Shaping a nanobody against the ribonuclease VapC

An aspartate sat in a loop of VapC, a ribonuclease from Pseudomonadota, placing a negative charge between a helical patch of leucine and isoleucine and a second greasy spot formed by a methionine and an isoleucine. This was the surface the nanobody faced. All structures and binding outcomes here are computed predictions, with no laboratory measurements behind them.

The target sequence: MYLLDTNIISELRKGACANAGVTAFFATLAAEDIYLSVQTIGELRRGLEHIRHRGDREQAARLETWLDGVVAGYADRILGFDVDCAQLWGSLMSPSPQHPIDKQIAAIALIHDLMVVTRNTDDFRPTGVRCINPFCSN

The starting nanobody: QVQLQESGGGLVQAGGSLRLSCTTSGFTSDIQFMSWFRQAPGEEREFVGRIIVIAGITRYADSVKGRFTISRDNAKNTFYLQMNSLKTEDTAVYYCAARQSGSWYDYWGQGTQVTVSS

Residues are numbered sequentially along each chain, not by an antibody scheme. In the starting model, that aspartate, D113, touched the nanobody's F33 (CDR1) and R50 (CDR2) and formed a salt bridge with its R99 (CDR3). The nanobody's I52, A55 and I57 covered target L88, while its R59 paired with target D82 and D84. Each step made changes to the parent sequence, the best nanobody so far, and was compared with it.

Step 1, F33->Y + R50->N + I54->W, was predicted to impair binding severely. F33 and R50 had both rested against target D113, while I54 in CDR2 only grazed target L88, S91 and L92. The variant could not be placed reliably, leaving its contacts unknown. Losing a positive charge near D113 or crowding the helix with tryptophan could each have hurt.

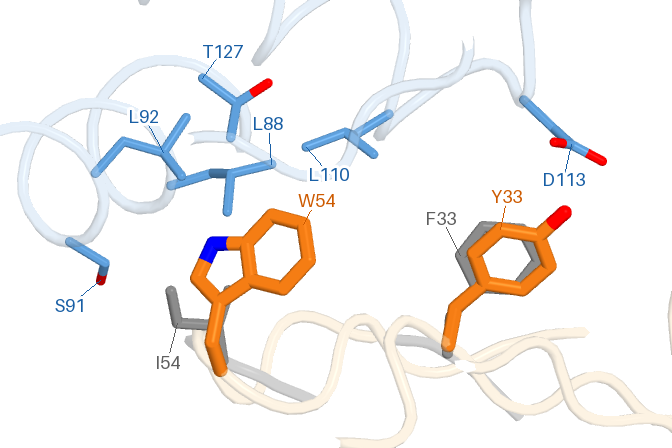
I54->W and F33->Y overlaid on the parent's pose near target L88, L92, L110 and D113, with old side chains gray, new ones orange and target residues blue. Dashes in these pictures mark polar contacts in a single prediction; the text counts only contacts that most of the models share.

In step 2, R50->L alone was predicted to impair binding greatly. Leucine is shorter than arginine and offers a carboxylate neither charge nor hydrogen bonds. No dependable complex emerged, suggesting that R50's contact with target D113 relied on more than filling space.

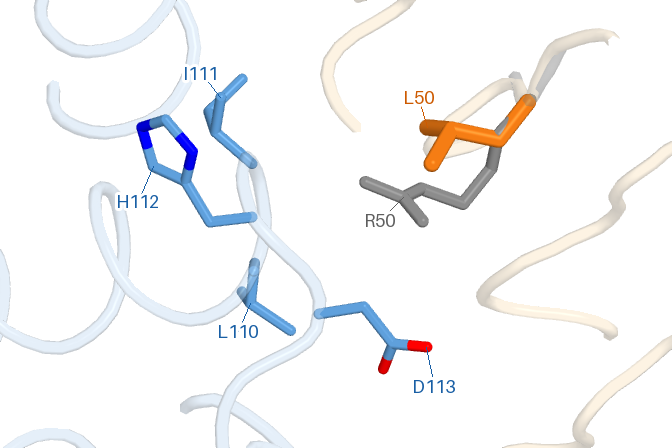
R50->L overlaid on the parent's pose, beside target L110, I111, H112 and D113.

Step 3 combined Q32->L + R50->Y + R99->D and was predicted to impair binding sharply. Q32 in CDR1 had touched target L110 and hydrogen-bonded to the backbone of target G128, and both arginines had met target D113. The new arrangement was uncertain, but removing two positive charges and adding a negative one probably made that aspartate an unwelcome neighbor.

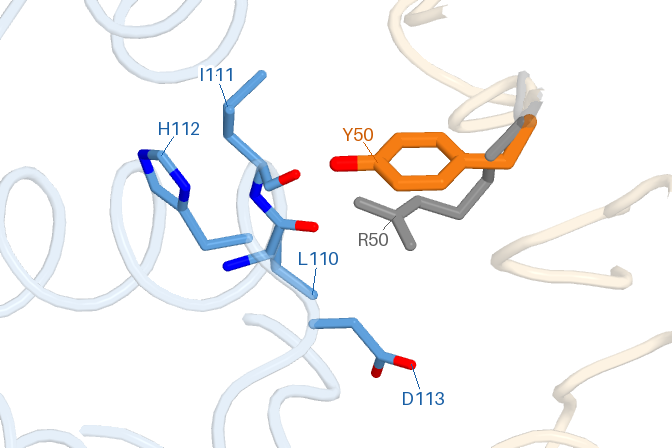
R50->Y on the parent's pose, with target residues L110 through D113.

Step 4 tried Q32->K + F33->L + W104->R, which was predicted to impair binding heavily. W104 in CDR3 had lain against target M115 and I132, a nonpolar surface close to target R130. Arginine would plausibly suit neither that surface nor the nearby charge. With no trustworthy pose, however, its effect could not be separated from those of the CDR1 changes.

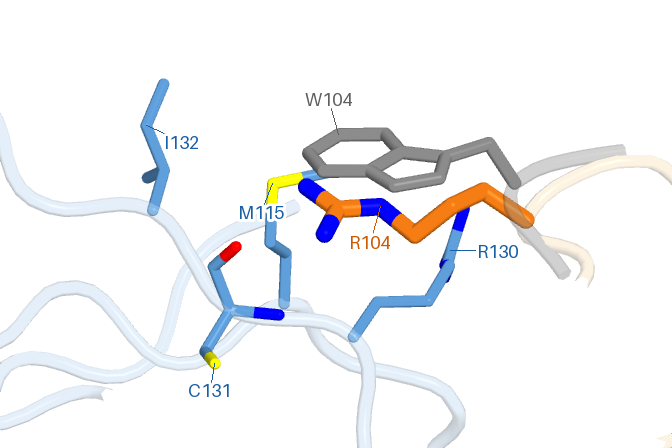
W104->R on the parent's pose, near target M115, R130 and I132.

Step 5, F33->Y + W104->F, was predicted to improve binding. Y33 kept the contact with target D113, reached target L110 and hydrogen-bonded to its backbone, a bond that tyrosine's hydroxyl makes possible. The smaller F104 still covered target M115 and I132 and also met R130. Elsewhere, the nanobody's Q32 gained a hydrogen bond to the backbone of target T127 and settled against G128. Either change could have supplied the benefit, and both entered the parent sequence.

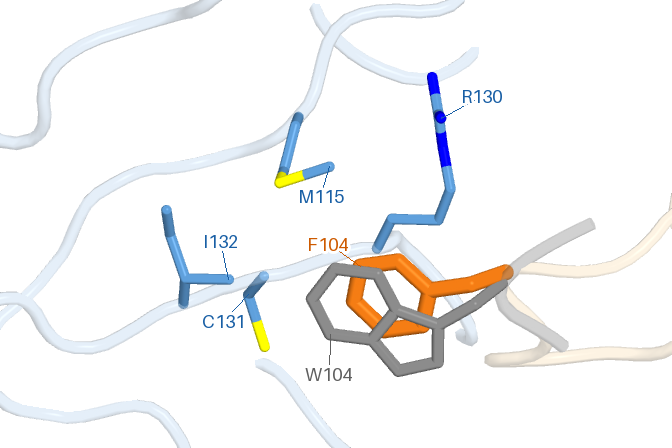
W104->F among target M115, R130, C131 and I132.

In step 6, R50->N + R59->V + G102->H was predicted to impair binding substantially. In the new parent, R50 and R59 of CDR2 formed salt bridges with target D113 and D84, respectively, and G102 in CDR3 shared a backbone-to-backbone hydrogen bond with target G128. The variant had no clear placement. Neither replacement for arginine could keep a salt bridge, and histidine may have obstructed the close approach that glycine allowed.

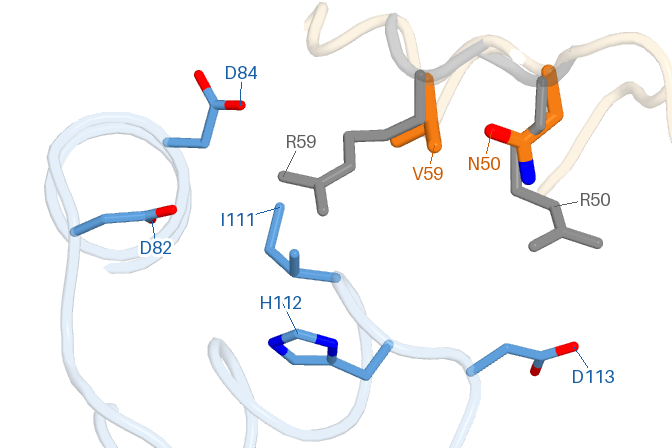
R59->V and R50->N on the parent's pose, with target D82, D84, I111 and D113.

Step 7 brought R50->I + I54->T + R99->L, a set predicted to impair binding strongly. Both salt bridges to target D113 depended on arginines that now became hydrocarbon side chains, while the light touch of I54 on the target helix passed to a more polar residue. An aspartate left without charged partners was a likely problem, though no reliable structure showed it.

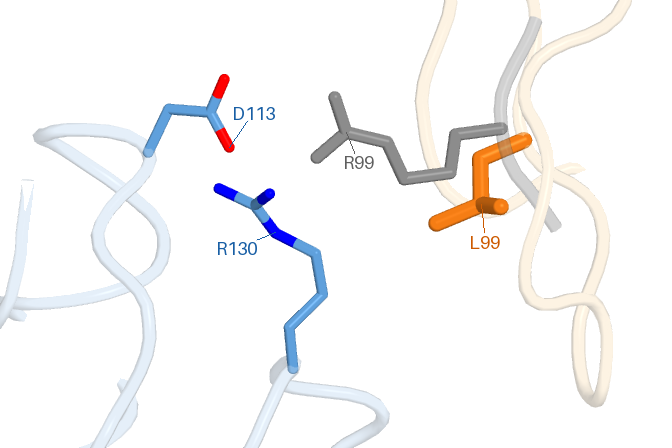
R99->L on the parent's pose, next to target D113 and R130.

Step 8 made one change in CDR3, S101->I, and was predicted to impair binding markedly. Serine had only brushed target G128, so lost contacts did not explain why the variant lacked a convincing pose. A bulky, branched side chain may have disturbed the loop beside the nanobody's G102.

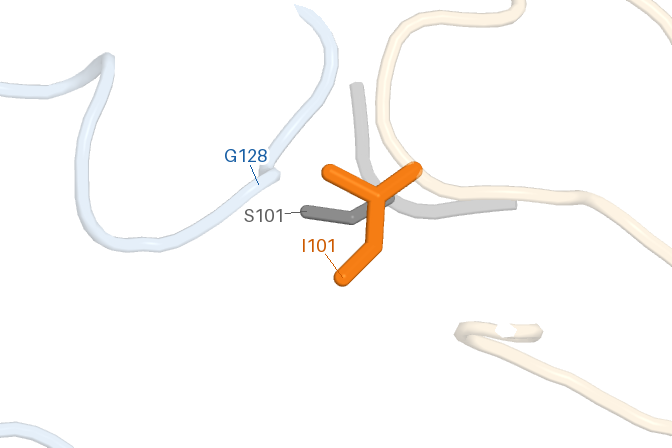
S101->I beside target G128.

At the same position, step 9 tried S101->P, which was predicted to improve binding. Proline made the same faint contact with target G128, so again the contacts offered no explanation. Its ring restricts the backbone and may have held CDR3 in a useful shape that isoleucine did not favor. P101 was carried forward.

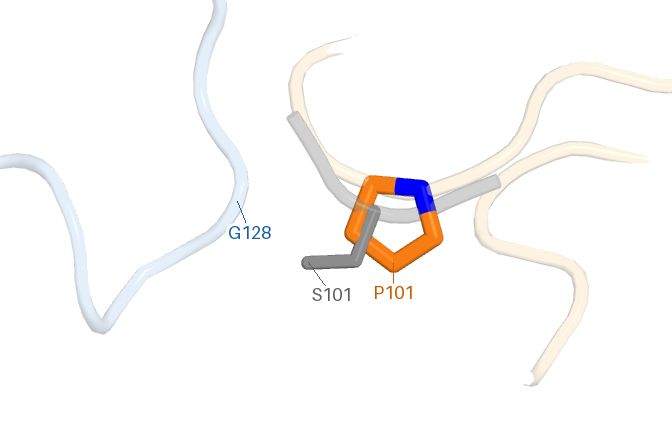
S101->P beside target G128.

The charge reversal R99->E, in step 10, was predicted to impair binding severely. R99 had bridged to target D113 while lying against the like-charged target R130. Glutamate might in principle have paired with R130, but no credible complex appeared. Attraction to D113 seemed to matter more than relief from the neighboring positive charge.

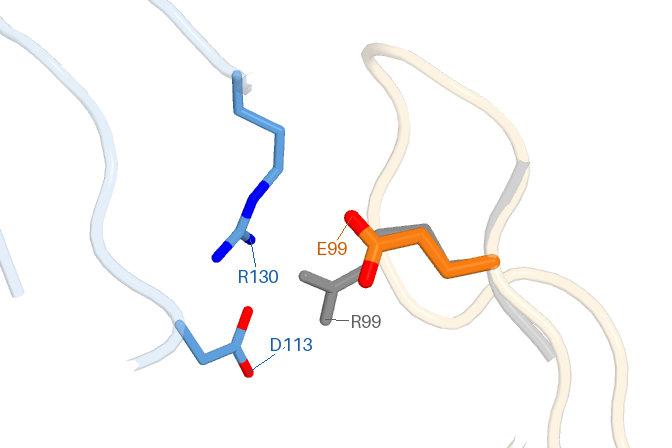
R99->E with target D113 and R130.

Step 11, I54->M + I57->Q + F104->W, was predicted to impair binding greatly. I54 had skimmed target L88 and S91, I57 had pressed against target D84, Q87 and L88, and F104 had covered target M115, R130 and I132. The new contacts could not be established. Polar glutamine may have been a poor cover for L88, although the flexible methionine or the restored tryptophan could also have contributed.

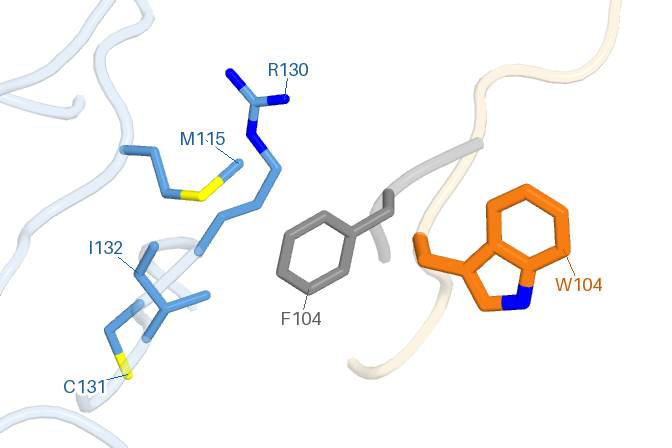
F104->W on the parent's pose, near target M115, R130 and I132.

Step 12 introduced Q32->L + T58->L + S103->A and was predicted to improve binding. L32 gave up glutamine's hydrogen bonds to the backbone of target T127 and G128 and leaned on target L110 instead. Nanobody positions 58 (CDR2) and 103 (CDR3) stayed at the fringes of target D84 and R130, respectively. R59 lost a salt bridge that it made with target D82 in the parent, and F104 lost its contact with target R130. Leucine meeting leucine may have outweighed these losses, but no change was tested alone. All three joined the parent sequence.

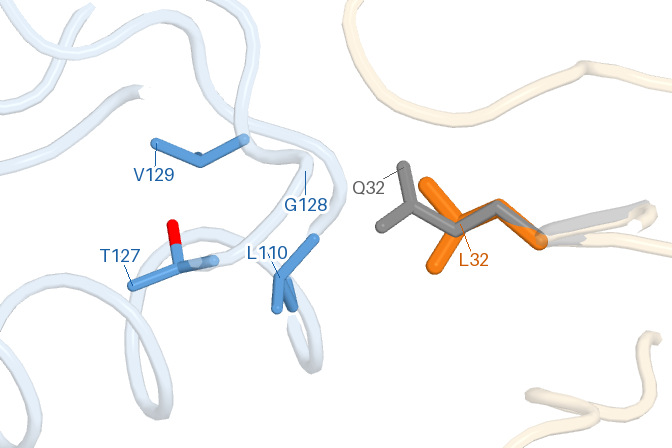
Q32->L with target L110, T127, G128 and V129.

In step 13, Y33->V + I57->L was predicted to impair binding sharply. Valine lacked both the ring that had lain against target L110 and D113 and the hydroxyl for bonding to the L110 backbone. Leucine kept position 57 hydrophobic but altered the shape that had fitted target D84, L88 and I111. Either could have mattered, and the pose was too uncertain to tell.

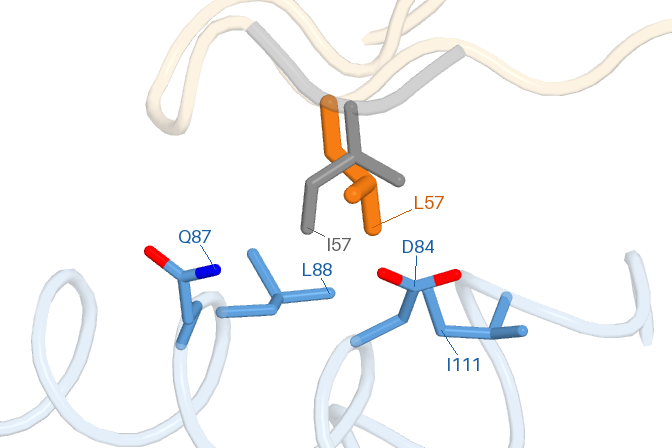
I57->L near target D84, Q87, L88 and I111.

Step 14 tested Y33->F + P101->A + F104->T, together predicted to impair binding heavily. They removed the hydroxyl directed at target L110, the proline's restraint on CDR3 and the aromatic cover over target M115 and I132. No reliable placement remained, perhaps because the losses added up.

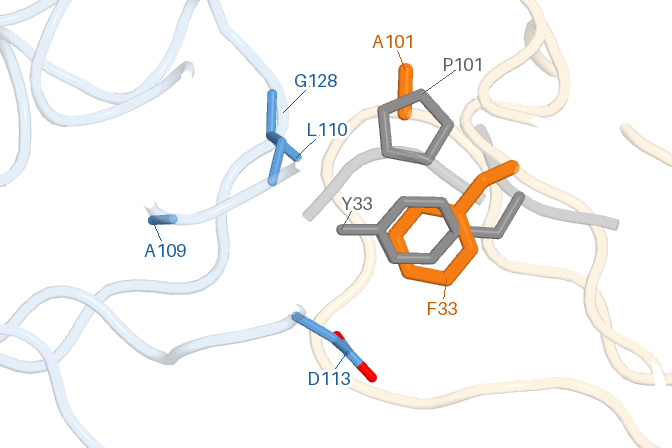
Y33->F and P101->A with target A109, L110, D113 and G128.

Step 15, Y33->V + R50->H + P101->L, was predicted to impair binding strongly. Y33 and R50 had both contacted target D113, and histidine, shorter and mostly uncharged, was unlikely to preserve the salt bridge. Leucine also replaced the rigid proline near target G128. These remained possible causes, since the variant could not be positioned with confidence.

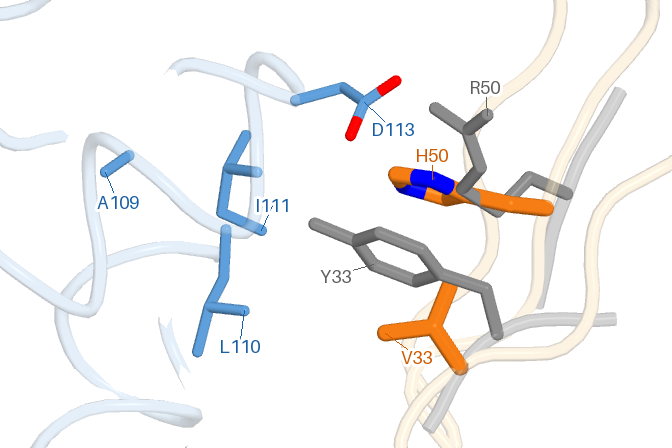
Y33->V and R50->H with target A109, L110, I111 and D113.

The best design was the one from step 12, carrying Q32->L + F33->Y + T58->L + S101->P + S103->A + W104->F. These changes were predicted to improve binding greatly over the start, with moderate confidence in the modelled interface.

The final nanobody: QVQLQESGGGLVQAGGSLRLSCTTSGFTSDILYMSWFRQAPGEEREFVGRIIVIAGILRYADSVKGRFTISRDNAKNTFYLQMNSLKTEDTAVYYCAARQPGAFYDYWGQGTQVTVSS

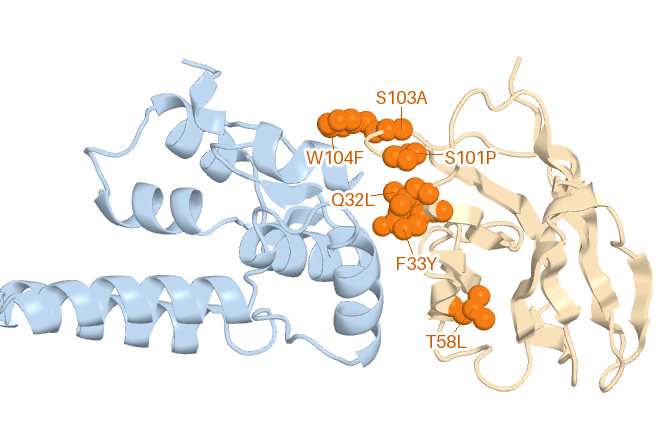
The whole final complex, with the target pale blue, the nanobody pale orange and side chains that differ from the start as orange spheres.

The predictions favored a nanobody that met target D113 with arginines at positions 50 and 99. Every variant that replaced either fared far worse, including the lone changes to leucine at 50 and glutamate at 99. Beside them, the favored design used tyrosine at 33 to bond to the backbone of target L110, and leucine at 32 to rest against the same residue.

Around that center, the models favored hydrophobic cover: I52, I54, A55 and I57 over target L88, and phenylalanine at 104 over target M115 and I132, with R59 paired to target D84. These preferences rested on contacts and combined changes, so they were less certain. In CDR3, proline at 101 helped on its own, next to the glycine at 102 that bonded to the backbone of target G128. The predictions argued against neutral or acidic replacements for the arginines facing D113, against isoleucine at 101 and, more tentatively, against giving up the aromatic rings at 33 and 104.